Interviewer: The target is a helix-turn-helix transcriptional regulator from Enterobacteriaceae: MTGFELRLWRRGFDWSQERAAEELGISVRSYITYESHEPPRIIALAALALEKKVNGRSDTDFLKWRQEHKLTQTNAAKMLGVSLRCYIDYEKIKAPYFACLAIHALEGANKFLI

The starting binder is a nanobody: EVQLVESGGGVVQPGGSLRLSCAASGFTFDNAALYWYRQAAGIERELIASIHPSGRTYYVDSVKGRFTISRDNSENTMYLQMNSLRAEDTGLYYCAALAVVILDPGYVTVKTYWGQGTLVTVSS

Where do they meet?

Designer: The site spans target helices carrying Glu5, Leu8, Leu45, Leu48, Glu51 and Leu106, plus loop residues such as Met1 and Ala109. Every structure here is computed, and the binding outcomes derive from those models rather than from measurement. Numbering is sequential along each chain, not by an antibody scheme.

Interviewer: What does Y35R do in the binder's CDR1 loop?

Designer: Tyr35 grazes target Leu8, Trp9, Gly12 and Glu51. The candidate comes out behind the start in the prediction. It has no reliable placement, perhaps because a charge suits this partly nonpolar patch poorly.

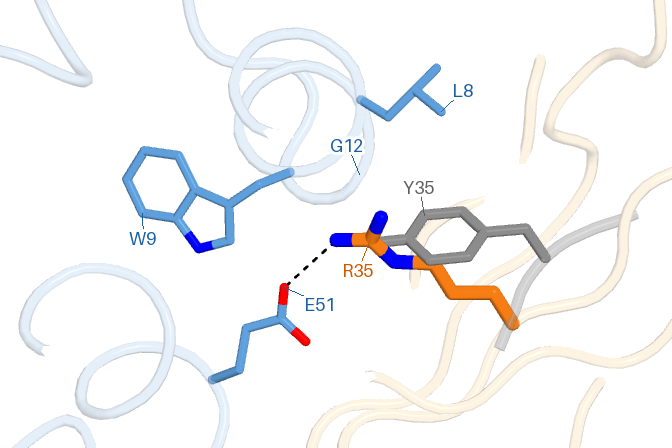
Y35R beside target Leu8, Trp9, Gly12 and Glu51, with the old side chain gray, the new orange and target residues blue. Here and below, any dashes link polar atoms that lie close in one sampled model; the text counts only contacts that most of the models share.

Interviewer: And F27M, also in CDR1?

Designer: Phe27 just brushes target Phe112. Predicted binding is improved, making this the running best. Met27 only grazes target Asn110, while binder Val100 gains contact with target Ala105, so the benefit may be indirect.

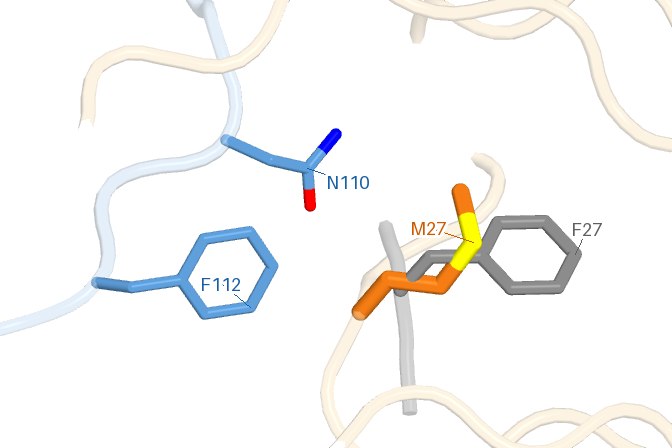
F27M near target Asn110 and Phe112.

Interviewer: What about I102K, G106L and V110K in CDR3?

Designer: Ile102 rests on target Ala109 and Lys111, and Gly106 skims target Asn75, Lys78 and Met79. Val110 sits against target Met1, Ala44, Leu45 and Leu48. The candidate comes out far behind in the prediction, with no dependable pose. Lysines on nonpolar surfaces are plausible culprits, though no change is isolated.

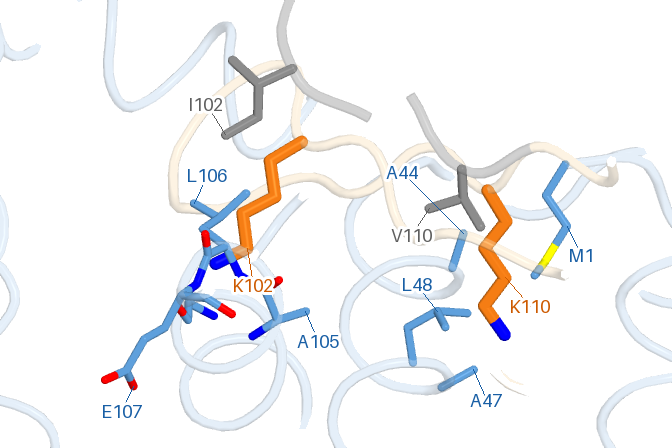
V110K and I102K laid onto the earlier pose, with target residues including Met1, Ala44, Leu48 and Leu106.

Interviewer: How do S50G, D104T and Y113H fare?

Designer: Ser50 in CDR2 hydrogen-bonds to the target's Gly12 backbone. In CDR3, Asp104 brushes target Ile114, and Tyr113 brushes target Phe112. Predicted binding is greatly reduced, and the placement becomes uncertain. Losing the serine's bond may contribute.

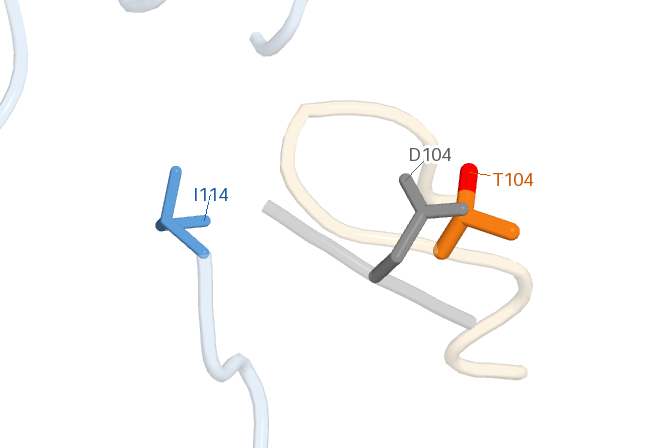
D104T beside target Ile114.

Interviewer: What happens with T112R?

Designer: Thr112 in CDR3 hydrogen-bonds to target Glu5 through both side chain and backbone. Predicted binding is reduced. No trustworthy pose emerges despite the complementary charge, so arginine may be too long here.

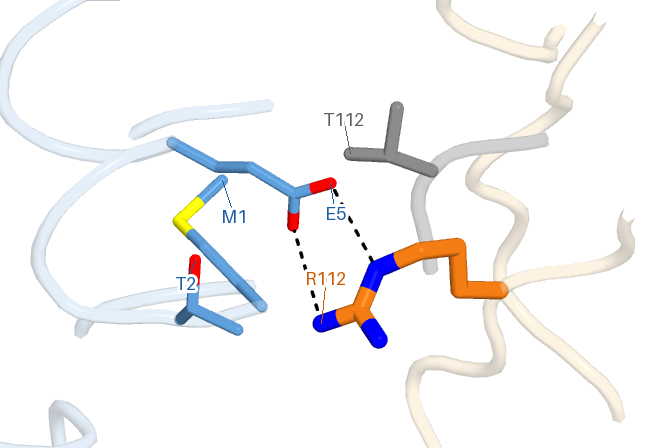
T112R with target Met1, Thr2 and Glu5.

Interviewer: And H52Y, V100N and K111N together?

Designer: His52 in CDR2 hydrogen-bonds to target Gly12 and Glu51. In CDR3, Val100 lies against target Leu45, Leu48, Ala105 and Ala109, while Lys111 grazes target Glu5. This candidate falls far behind in the prediction and cannot be placed reliably. Polar asparagine may suit the hydrophobic patch poorly, but the other changes could also matter.

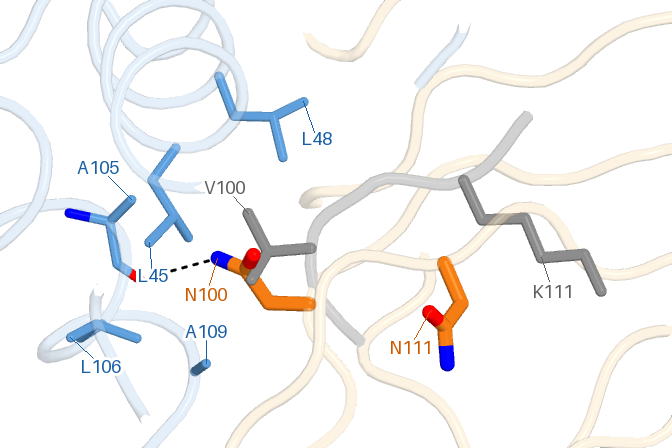
V100N and K111N, with target Leu45, Leu48, Ala105, Leu106 and Ala109.

Interviewer: What does I102V do?

Designer: Ile102 contacts target Ala109 and Lys111, and pairs its backbone with target Asn110 and Phe112. Valine comes out behind in the prediction. It rests on target Leu113 instead, suggesting that even one methyl group affects how the loop sits.

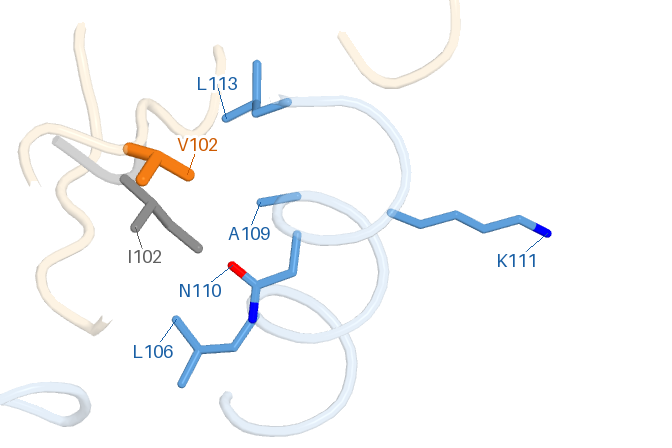
I102V among target Leu106, Ala109, Asn110, Lys111 and Leu113.

Interviewer: How about T112K?

Designer: This replaces the threonine bonded to target Glu5. Predicted binding is reduced, and the pose is uncertain. As with arginine, a long, positive side chain seems a poor substitute for a compact hydrogen-bonding one.

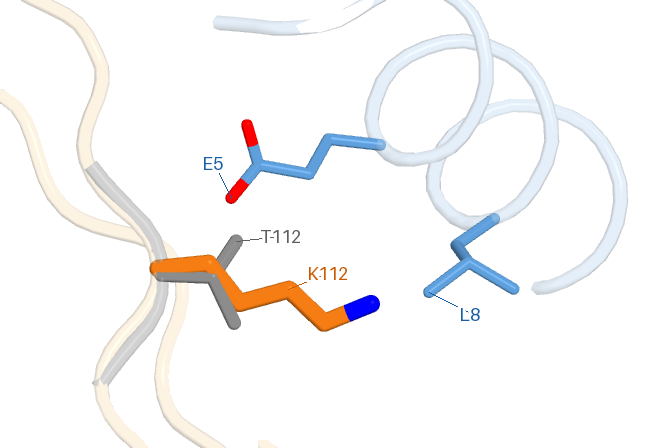
T112K laid onto the earlier pose, beside target Glu5 and Leu8.

Interviewer: And P53I in CDR2?

Designer: Pro53 leans on target Glu51. The candidate comes out far ahead in the prediction and becomes the running best, with F27M retained. Ile53 also reaches target Leu48, and its backbone hydrogen-bonds to target Glu51. The added hydrophobic reach probably helps, as may a backbone NH, which proline lacks. Binder His52 also moves from target Gly12 to Leu8.

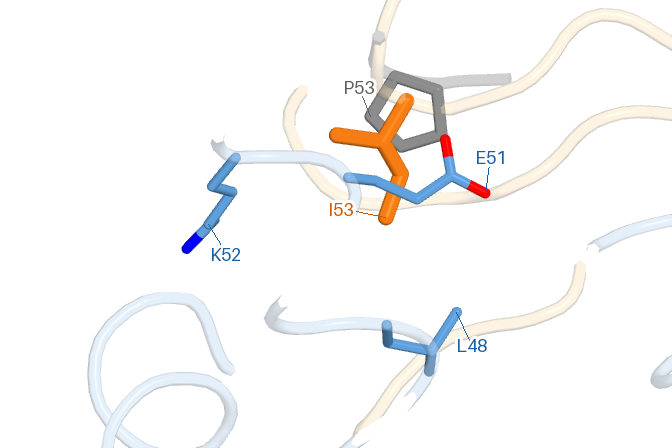
P53I with target Leu48, Glu51 and Lys52, the old binder laid onto the new pose.

Interviewer: What about Y58V, G106V and V110A?

Designer: Tyr58 in CDR2 now lies on target Leu8 and Arg11, Gly106 still skims the target around Lys78, and Val110 contacts target Met1, Ala44 and Leu45. Predicted binding is sharply reduced. The pose shifts, with Val58 against target Phe13 and Asp14, Val106 making only glancing contact, and Ala110 keeping just target Met1. Lost hydrophobic packing is a likely cause, though the changes are not separated.

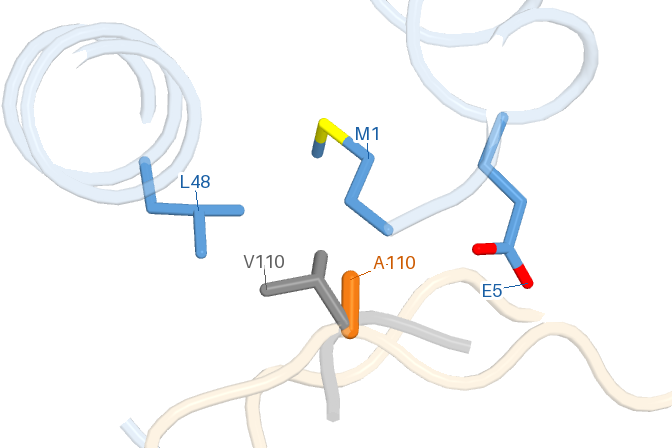
V110A with target Met1, Glu5 and Leu48, the old binder laid onto the new pose.

Interviewer: How does V100I fare?

Designer: Val100 currently touches target Leu45 and Ala109, with a backbone bond to target Asn110. Predicted binding is essentially unchanged, so the running best stays. Ile100 keeps these contacts and adds target Leu48 and Ala105. The patch appears to accommodate the extra bulk without rewarding it.

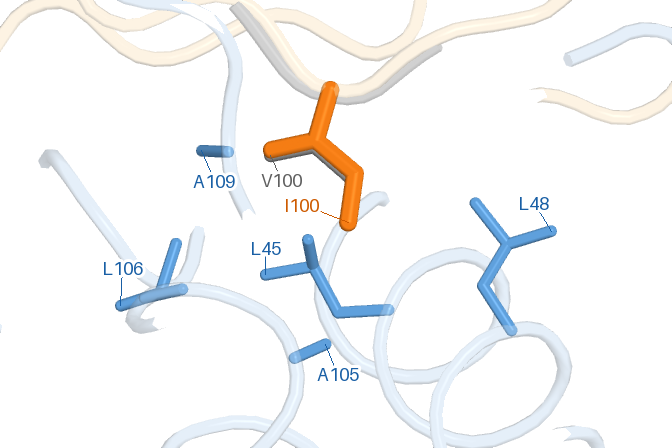
V100I among target Leu45, Leu48, Ala105, Leu106 and Ala109.

Interviewer: And V110S?

Designer: Val110 pairs its backbone with target Met1 and nestles against target Met1, Ala44 and Leu45. Serine comes out far behind in the prediction. It keeps only the packing against Met1, and the binder shifts, its framework leaving target Phe4. Together with the lysine and alanine candidates, this suggests the position needs hydrophobic bulk.

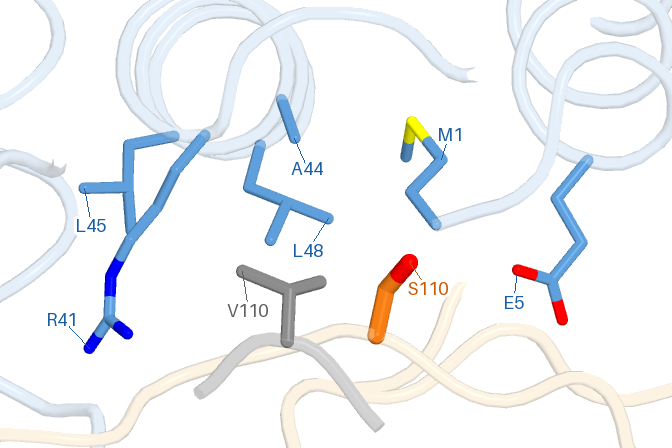
V110S with target Met1, Glu5, Arg41, Ala44, Leu45 and Leu48.

Interviewer: What happens with N31D, H52R and K111G?

Designer: Asn31 in CDR1 hydrogen-bonds to target Lys52 and Gly108. His52 bonds to the target's Leu8 backbone and touches its Glu51, while binder Lys111 has no lasting partner. Predicted binding is reduced. Arg52 forms a salt bridge with target Glu51, but Asp31 loses the hydrogen bonds, and binder Ser54 loses its hold on Glu51. Those losses may outweigh the bridge.

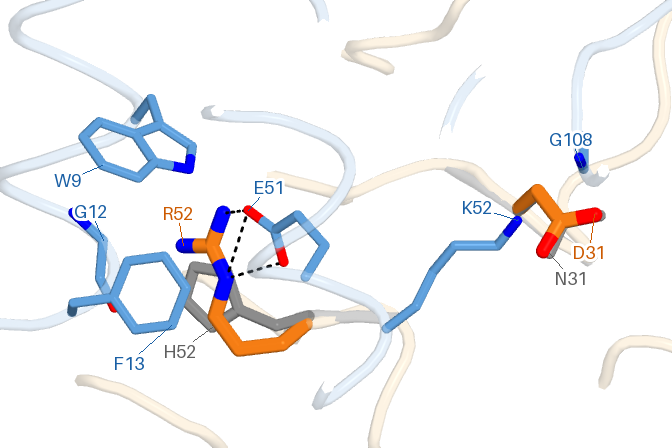
H52R and N31D with target residues including Phe13, Glu51, Lys52 and Gly108, the old binder laid onto the new pose.

Interviewer: What does I102G do?

Designer: Ile102 rests on target Ala109, its backbone bonded to target Asn110 and Phe112. Predicted binding is greatly reduced. The pose shifts, and Gly102 merely brushes target Phe112 and Leu113. As the valine result also suggests, isoleucine's full side chain probably steadies this loop.

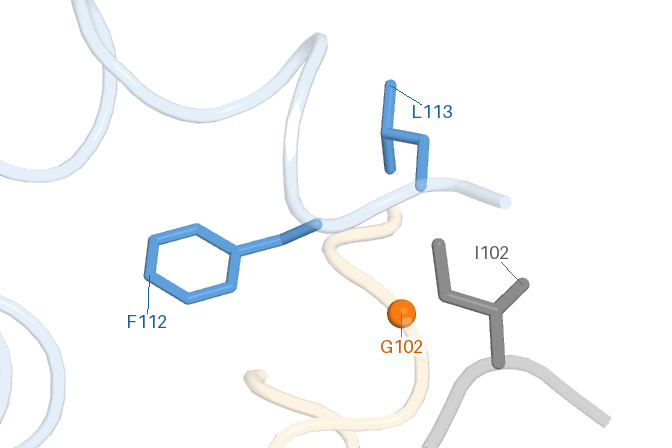
I102G near target Phe112 and Leu113, the old binder laid onto the new pose.

Interviewer: How about M27F, V100I and Y107V?

Designer: Met27 grazes target Asn110, Val100 touches target Leu45 and Ala109, and Tyr107 in CDR3 skims target Lys78. The candidate comes out ahead in the prediction and becomes the running best. Ile100 adds target Leu48 and Ala105 but loses its backbone bond to target Asn110. Binder Phe27 and Val107 have no consistent partners, while Ile102 gains target Met79. V100I alone makes little difference, and the contacts do not settle which changes help.

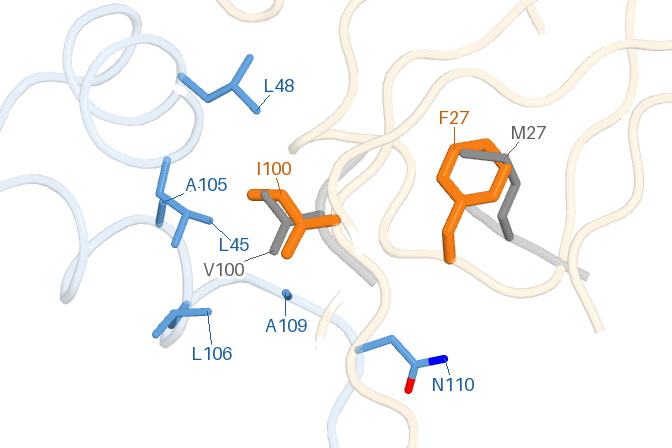
V100I and M27F, with target residues including Leu45, Leu48, Ala105, Ala109 and Asn110.

Interviewer: And V108G in CDR3?

Designer: Val108 lies against target Arg41, Met79 and Leu106, with a backbone bond to Arg41. Glycine comes out far behind in the prediction. The bond survives, but the packing disappears, and binder Pro105 loses target Leu71 and Asn75. Valine's side chain probably anchors this stretch.

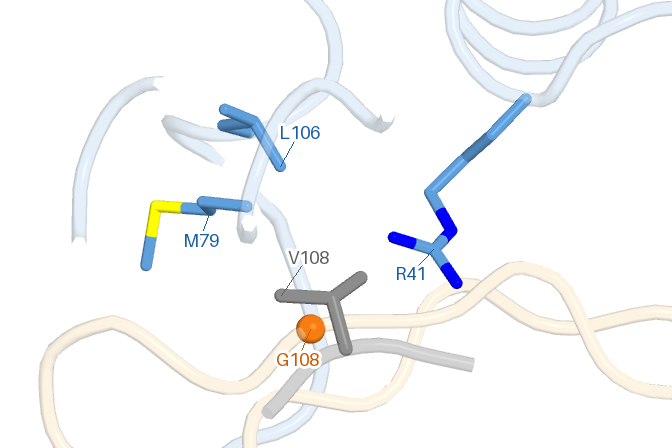
V108G beside target Arg41, Met79 and Leu106.

Interviewer: Which candidate is best overall?

Designer: The one carrying P53I, V100I and Y107V, with position 27 back to phenylalanine. Its modelled interface is confident, and predicted binding is greatly improved over the start.

Its sequence is: EVQLVESGGGVVQPGGSLRLSCAASGFTFDNAALYWYRQAAGIERELIASIHISGRTYYVDSVKGRFTISRDNSENTMYLQMNSLRAEDTGLYYCAALAIVILDPGVVTVKTYWGQGTLVTVSS

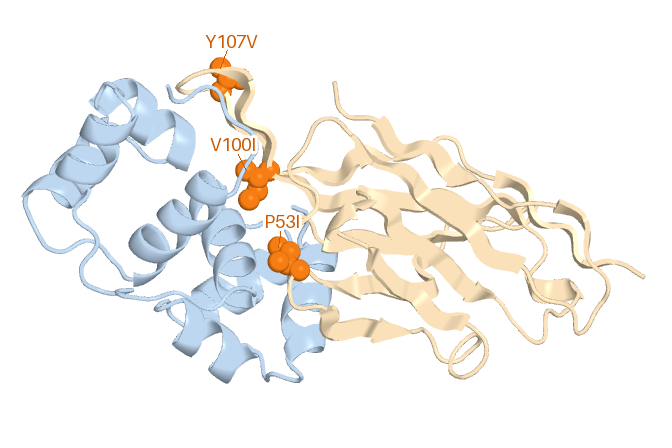
The final complex, with the target pale blue, the binder pale orange and side chains that differ from the start as orange spheres.

Interviewer: So what does this target want from a binder?

Designer: The predictions favor branched hydrophobic side chains along CDR3: valine or isoleucine at 100 against target Leu45 and Ala109, isoleucine at 102, valine at 108 against target Met79 and Leu106, and valine at 110 against target Ala44 and Leu45. They also favor Ile53 reaching target Leu48 and Glu51, and compact Thr112 bonding to target Glu5. Keeping binder Asn31, Ser50, His52 and Tyr58 looks prudent, although that evidence comes only from combined changes.

They disfavor shrinking binder positions 102, 108 or 110, putting polar groups on the hydrophobic patches, and placing long, positive side chains at 35 or 112, even with a target glutamate nearby.